Editing a nanobody against a Burkholderia DUF3562 protein

An arginine stands out at this site on the target, a DUF3562 domain-containing protein from Burkholderia. It projects from a helix just past a short loop, and the nanobody reaches across that helix, the loop and the acidic helix before it.

Target sequence: MHQDTLFDSLLAAARRRSITEGEVMHMLDDEIARLADGARIHDYLRVIAIRRVRERIVSHARAADEAHARRPGAR

Starting nanobody: QVQLQESGGGLVQAGGSLRLSCVASGRLSRYNEMVWFRQAPGKERKFVAAIYLEKINYAESVKGRFTISRDNAKNTVHLQMNSLKPEDTAVYYCHSSRIALGEHYWGKGTQVTVSS

Predicted complex (target, then binder):
């Protein structure tokens, strides 16, 4: 039963970065609020928000990995 | 796991006022969209008013007469209904959603009857 595959992919990416599910929900809530243009919230915004939050998590990890590579002795 | 309970319905003469309340049990986030719908006998459920964060929308048929408001501290949403008309007669339902979670909750409804 794979009725929310996009969300599961987001959670998997977040787990690889030690980002909690609660933090993911906060990021999604914020993104949906940013995308909304009124008080009637369409379910389609969830799909867009999940994609954008996932992109942010992946992009942030790349920047952190590059910073670590340049700093000898960094954790 | 969220339960919604409406109250404040009743019988009122045309031109009168009612104030509906929707109290949530369980945890609501400030990010929950809160919506009032109404359903007249034999008709489809129709949108009345919504509040999401600081944004508010009304159905055209109720603008200027109805006011939605939210008390996050009490997990309560209100619908102030003024200048009531017989065509406002319906069961009024409270609905909540948190789109990030894909969760939707409905109350059981409260009857509003506006007599001529």
């Amino acid at each position: 039963m794979h009725q929310d595959t996009l969300f599961d992919s987001l959670l998997a990416a977040a787990r690889r970065r030690s980002i909690t599910e609660g933090e993911v929900m906060h990021m999604l809530d914020d993104e949906i609020a940013r995308l909304a243009d009124g008080a009637r919230i369409h379910d389609y915004l969830r799909v867009i928000a999940i994609r954008r939050v996932r992109e942010r998590i992946v992009s942030h990890a790349r920047a952190a990995d590059e910073a670590h590579a340049r700093r000898p002795g960094a954790r | 796991q969220v339960q919604l309970q409406e109250s404040g319905g009743g019988l009122v003469q045309a031109g009168g006022s009612l104030r509906l309340s929707c109290v949530a049990s369980g945890r609501l986030s400030r990010y929950n969209e809160m919506v009032w719908f109404r359903q007249a006998p034999g008709k489809e459920r129709k949108f009345v008013a919504a509040i999401y964060l600081e944004k508010i929308n009304y159905a055209e048929s109720v603008k200027g007469r109805f006011t939605i408001s939210r008390d996050n501290a009490k997990n309560t949403v209100h619908l102030q209904m003024n200048s009531l008309k017989p065509e406002d007669t319906a069961v009024y339902y409270c609905h909540s959603s948190r789109i990030a979670l894909g969760e939707h909750y409905w109350g059981k409804g409260t009857q509003v009857t506006v007599s001529s």

The structures here are computed, and every verdict rests on predicted interface quality, with no affinity measured. Numbering runs sequentially along each chain, without an antibody scheme.

That arginine is the target's Arg46, which the binder's Ile99 and Ala100 in CDR3 engage through backbone hydrogen bonds. CDR2 lies along the target's Ala33 and its loop from Ala36 to Ile41, while framework Phe47 rests against the target's Arg40. The binder's Tyr31 and Arg98 meet the acidic helix around Asp29. Each mutant is compared with the incumbent, the best design so far, and an edit is carried forward only if it improves on it.

A50Y, in CDR2, gives a far poorer predicted binder. The binder's Ala50 sits against the target's Ala39 and Arg40, whereas tyrosine touches only Arg40. Nearby, the binder's Tyr52 loses Ala39, and Lys55 loses both Gly38 and its hydrogen bond to the Ala36 backbone. The ring probably pushes CDR2 away from the loop.

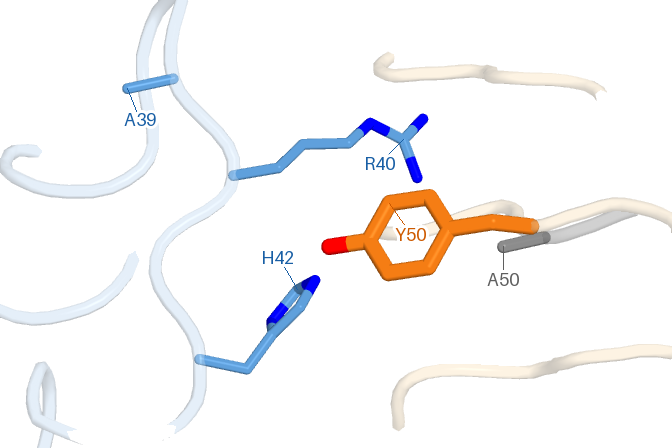
A50Y beside the target's Ala39, Arg40 and His42, with the old side chain gray, the new one orange and target residues blue. In every panel, a dashed line is a polar contact in that particular model; the description keeps to bonds found in a majority of the models.

N57T, also in CDR2, leaves computed binding about level. Threonine keeps the asparagine's hydrogen bond to the backbone of the target's Ala39 but gives up the packing against that residue. The polar link seems to be the useful part, and the incumbent keeps Asn57.

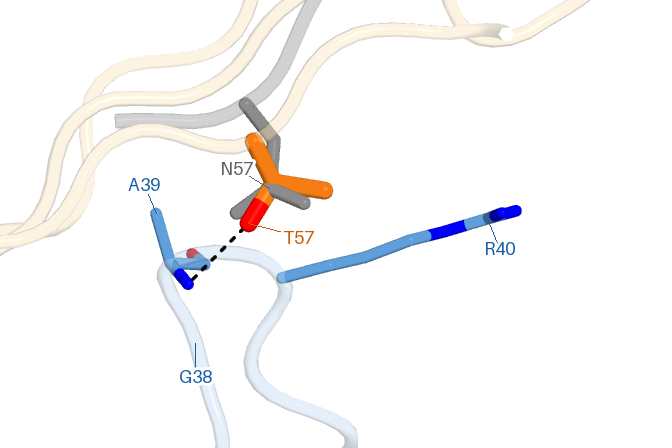
N57T with the target's Gly38, Ala39 and Arg40.

With I99E in CDR3, computed binding goes down sharply. The binder's Ile99 nestles among the target's Ile32, Ile41 and Arg46, and the glutamate mutant cannot be placed reliably. A carboxylate near an arginine may look attractive, but it would have to shed water to sit between isoleucines, which is a likely cost.

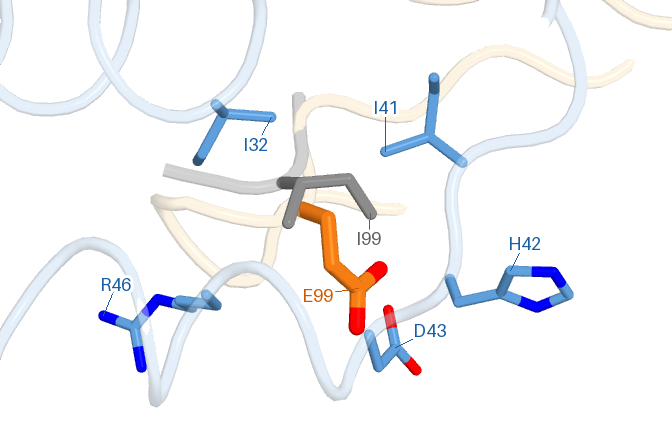
I99E laid onto the earlier design's pose, with the target's Ile32, Ile41, His42, Asp43 and Arg46.

A50V is computed to be strongly unfavorable. Valine retains alanine's contacts with the target's Ala39 and Arg40, and the binder's Glu33 even gains a salt bridge to Arg40. However, the binder's Asn57 loses its hydrogen bond and packing at Ala39, suggesting that a little extra bulk unsettles the neighbors.

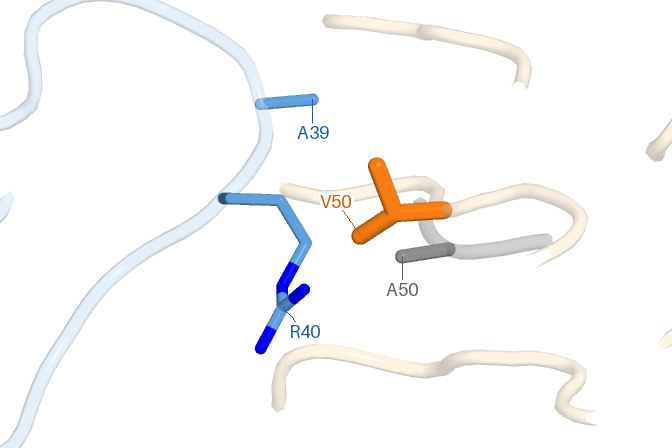
A50V next to the target's Ala39 and Arg40.

G102Q, in CDR3, makes a better predicted binder. Glycine only grazes the target's Arg46, while glutamine lies against it and forms a hydrogen bond. A long, neutral side chain with an amide oxygen is a plausible partner for arginine. This mutant becomes the incumbent, so Gln102 is carried forward.

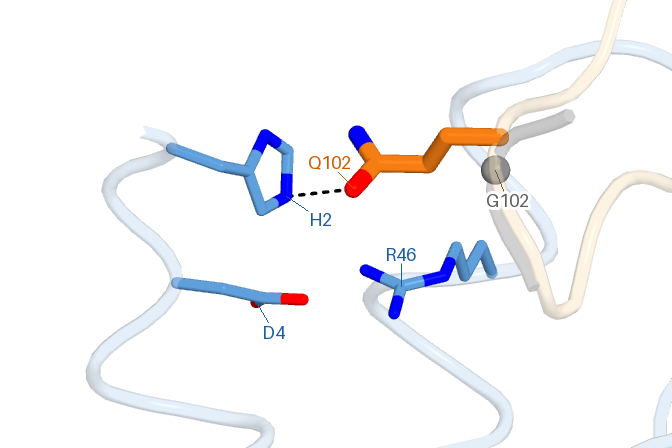
G102Q with the target's His2, Asp4 and Arg46.

Y52P, in CDR2, is far inferior by the score. The binder's Tyr52 contacts the target's Ala33, Ala36, Ala39 and Ile41 and hydrogen-bonds to the Ala33 backbone. With proline, no dependable binding arrangement emerges. Proline has neither the ring's reach nor its hydroxyl, and it may also bend CDR2.

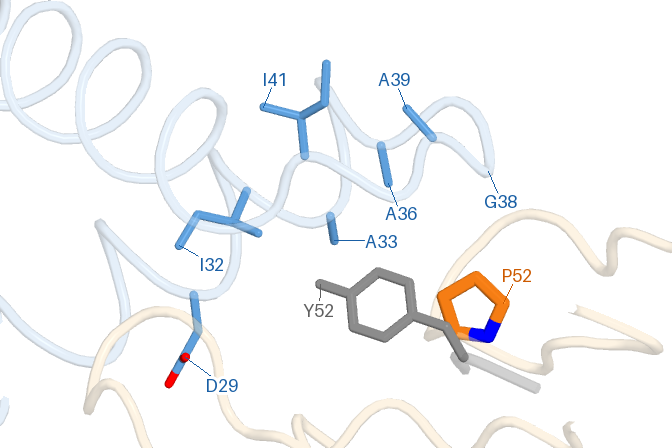
Y52P among the target's Asp29, Ile32, Ala33, Ala36, Gly38, Ala39 and Ile41.

Y52W sends computed binding steeply down as well, again leaving the complex uncertain. Tryptophan is aromatic, but it is wider than tyrosine and holds its hydrogen-bond donor in a different place. Taken with proline, this suggests that the niche between the target's helix and loop needs tyrosine's particular shape and hydroxyl.

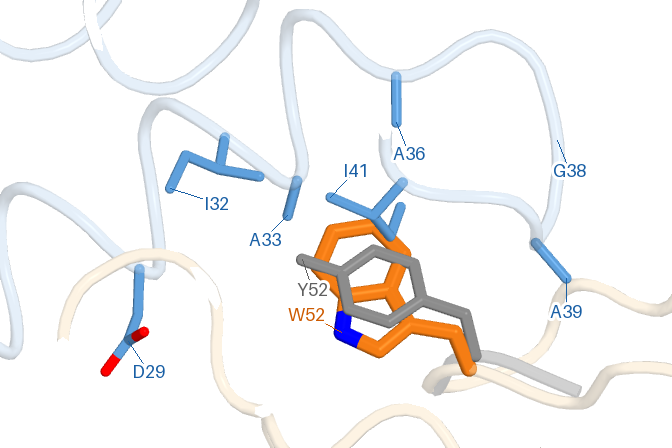
Y52W among the target's Asp29, Ile32, Ala33, Ala36, Gly38, Ala39 and Ile41.

A50V, now made alongside Gln102, is a poorer predicted binder than the incumbent. Valine still touches the target's Ala39 and Arg40, and the binder's Asn57 again parts from Ala39. The change in CDR3 does not appear to relieve the crowding in CDR2.

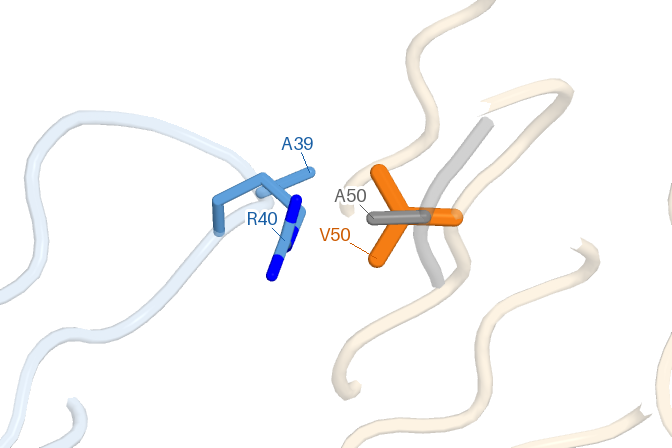
A50V in the Gln102 design, with the target's Ala39 and Arg40.

Y31L, in CDR1, is computed to be very unfavorable. The binder's Tyr31 leans on the target's Asp29 and hydrogen-bonds to Asp30, while the leucine mutant yields no trustworthy model of the complex. Leucine offers nothing to a carboxylate, so it is probably a poor match for this acidic surface.

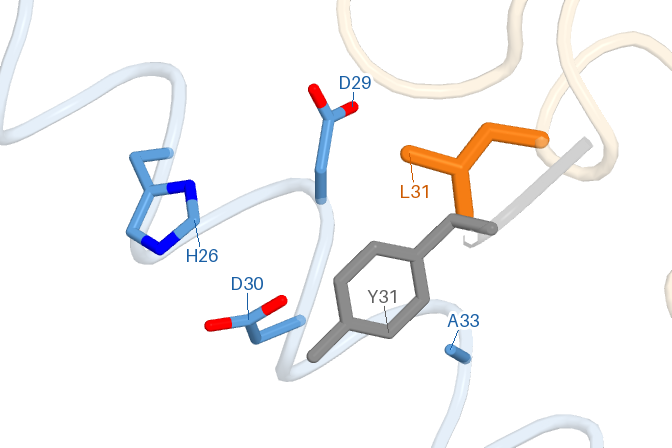
Y31L facing the target's His26, Asp29, Asp30 and Ala33.

A100T, in CDR3, is about even with the incumbent by the score. Threonine preserves alanine's contacts with the target's Leu28 and Asp29 and its backbone hydrogen bond to Arg46, then adds contact with Ile32 and a hydrogen bond to Asp29. The binder's Ile99 meanwhile trades the target's Asp43 for Leu45. The added contacts do not explain the flat result, and Ala100 stays.

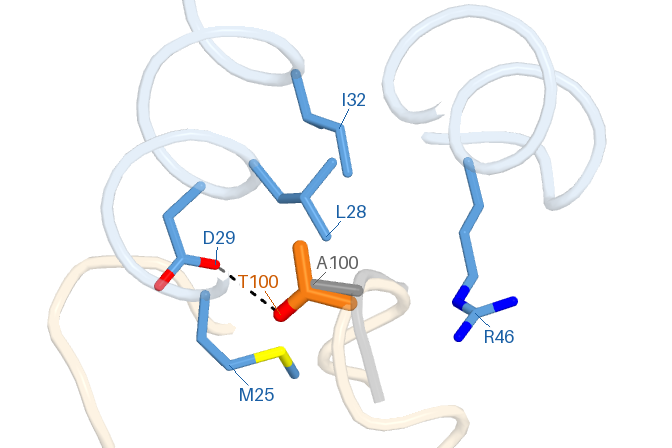
A100T with the target's Met25, Leu28, Asp29, Ile32 and Arg46.

N57S is computed to be roughly neutral and is not kept. Like threonine, serine holds the hydrogen bond to the target's Ala39 backbone without the packing. The binder's Gln102 also loses its hydrogen bond to the target's Arg46, which hints that this bond is not the whole of glutamine's benefit.

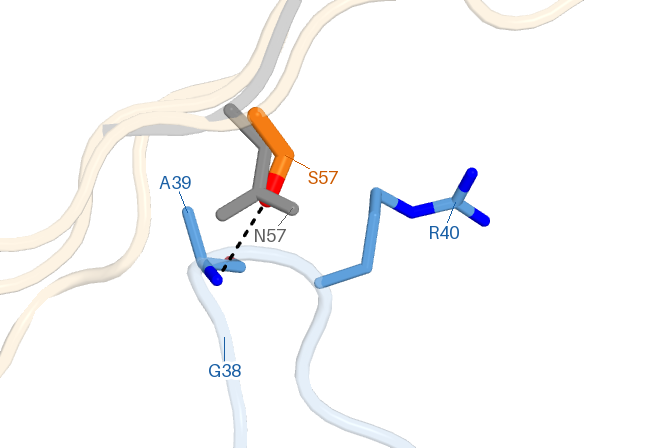
N57S alongside the target's Gly38, Ala39 and Arg40.

I99Y lowers computed binding. Tyrosine keeps the backbone hydrogen bond to the target's Arg46, still touches Ile41 and gains a hydrogen bond to the Ile41 backbone. It loses the packing that isoleucine has in the incumbent against Ile32, Asp43 and Arg46. As with glutamate, a polar group seems a poor substitute for a snug aliphatic fit.

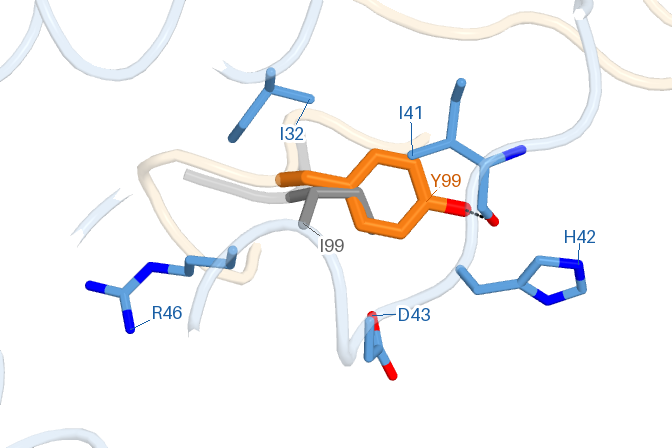
I99Y with the target's Ile32, Ile41, His42, Asp43 and Arg46.

A50T is inferior by the score. Threonine maintains the contacts with the target's Ala39 and Arg40, but the binder's Asn57 loses its hold on Ala39, just as it does with valine. The two side chains share a branched shape and differ in polarity, so size is the likelier problem.

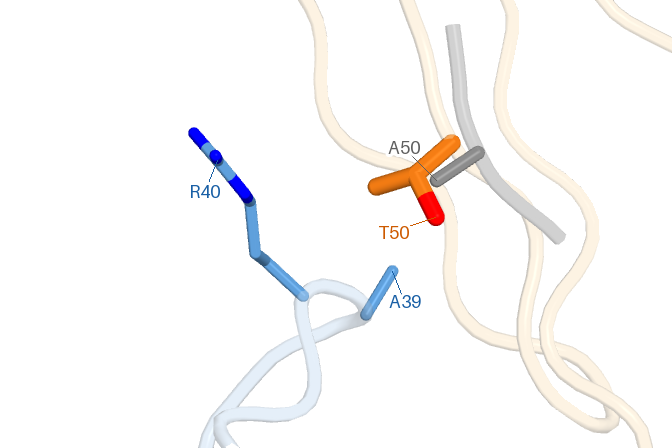
A50T against the target's Ala39 and Arg40.

With E33N in CDR1, computed binding goes up. The binder's Glu33 touches the target's Ile41 and hydrogen-bonds to its backbone, while asparagine keeps the packing and bonds to the Ala39 backbone. Elsewhere, contact with the target's Arg40 passes from the binder's Ala50 to Asn57, and Ile99 exchanges Asp43 for Leu45. A neutral amide can both donate and accept hydrogen bonds, which may suit exposed backbone better than a carboxylate does. Asn33 joins Gln102 in the incumbent.

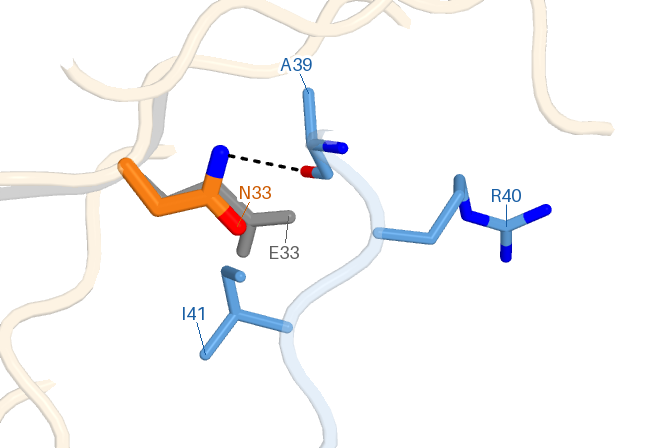
E33N near the target's Ala39, Arg40 and Ile41.

L101W, in CDR3, is superior by the score and is carried forward too. Leucine and tryptophan both rest against the target's Met25, so no new partner accounts for the gain. The broad indole may cover more of the methionine, whose sulfur often sits well against aromatic rings.

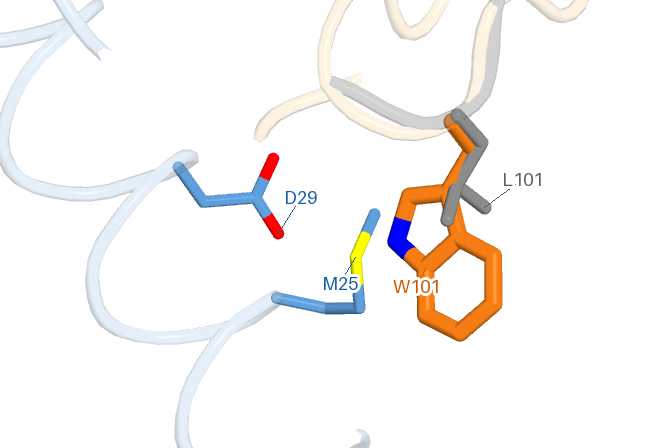
L101W with the target's Met25 and Asp29.

A50V on this incumbent is computed to be unfavorable. Alanine now touches only the target's Ala39, and valine adds Arg40. But the binder's Asn33, which by now bonds to the backbones of both Ala39 and Ile41, loses those bonds, and the binder's His104 loses its hydrogen bond to the target's Asp43. Different neighbors give way this time, yet crowding remains a consistent reading.

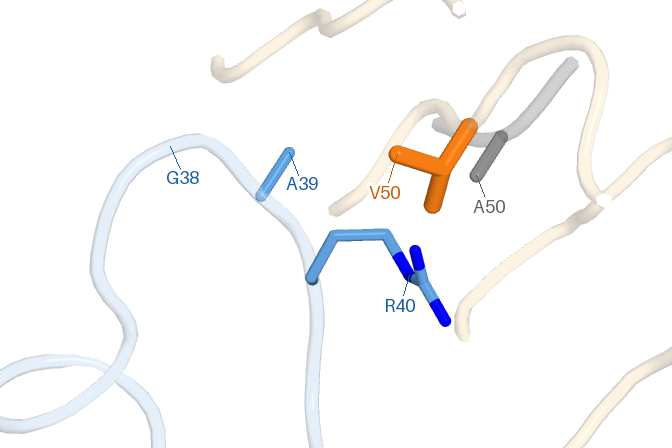
A50V in the Trp101 design, with the target's Gly38, Ala39 and Arg40.

Y31M produces a much poorer predicted binder. In the incumbent, Tyr31 lies across the target's Asp29, Asp30 and Ala33 and hydrogen-bonds to Asp30. Methionine makes no lasting contact, and the nanobody shifts position. The binder's Asn32 picks up hydrogen bonds to Asp29 and Asp30, while its Asn33 lets go of the target's Ala39 and Ile41. Together with leucine, this suggests that tyrosine's ring and hydroxyl help set the binder's orientation.

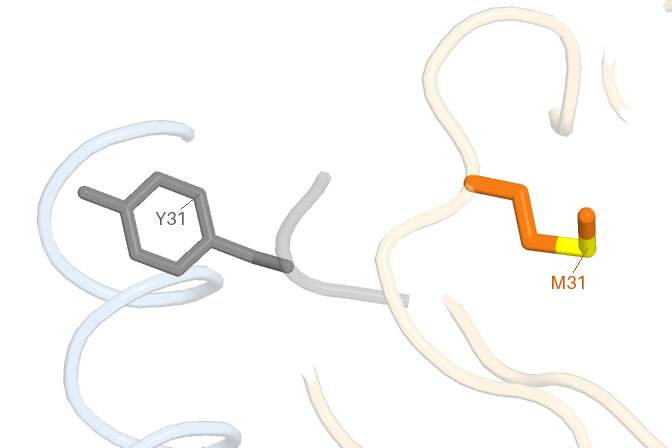
Y31M, with the old binder laid onto the new pose and no target residue close enough to be drawn.

The best design overall carries E33N, L101W and G102Q. It is a far better predicted binder than the starting nanobody, and its interface is modelled with confidence.

Final nanobody: QVQLQESGGGLVQAGGSLRLSCVASGRLSRYNNMVWFRQAPGKERKFVAAIYLEKINYAESVKGRFTISRDNAKNTVHLQMNSLKPEDTAVYYCHSSRIAWQEHYWGKGTQVTVSS

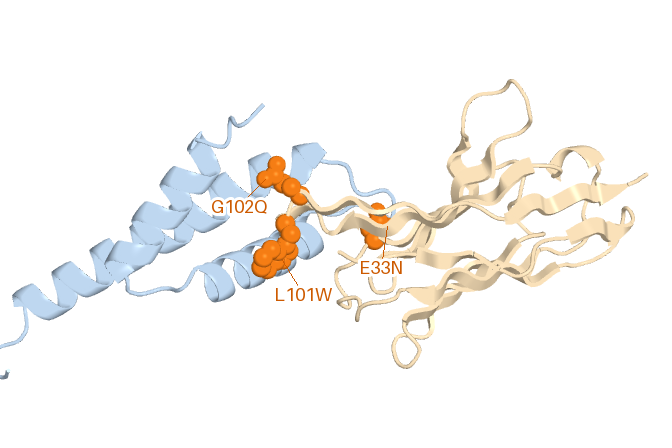
The whole final complex, with the target pale blue, the binder pale orange and the side chains that differ from the start as orange spheres.

For this target, the predictions favor a binder anchored by Tyr31 on the acidic helix, Tyr52 between helix and loop, and Ile99 against the target's Ile32, Ile41, Leu45 and Arg46. Along the loop, they favor side chains that bond to exposed backbone: asparagine at binder position 33, and asparagine, serine or threonine at 57. Position 50 does best as alanine, and 100 accepts alanine or threonine. CDR3 has room to grow at 101, with tryptophan over the target's Met25, and at 102, with glutamine beside Arg46. The binder's Phe47, Leu53, Lys55, Arg98 and His104 also make contacts, but their importance is untested.

The changes to avoid, by the same predictions, are added bulk at 50, a charged or large polar side chain at 99, a nonpolar replacement for Tyr31, and a different ring at 52. A new hydrogen bond or salt bridge is not enough to justify an edit, particularly when neighboring residues lose their grip on the target's loop.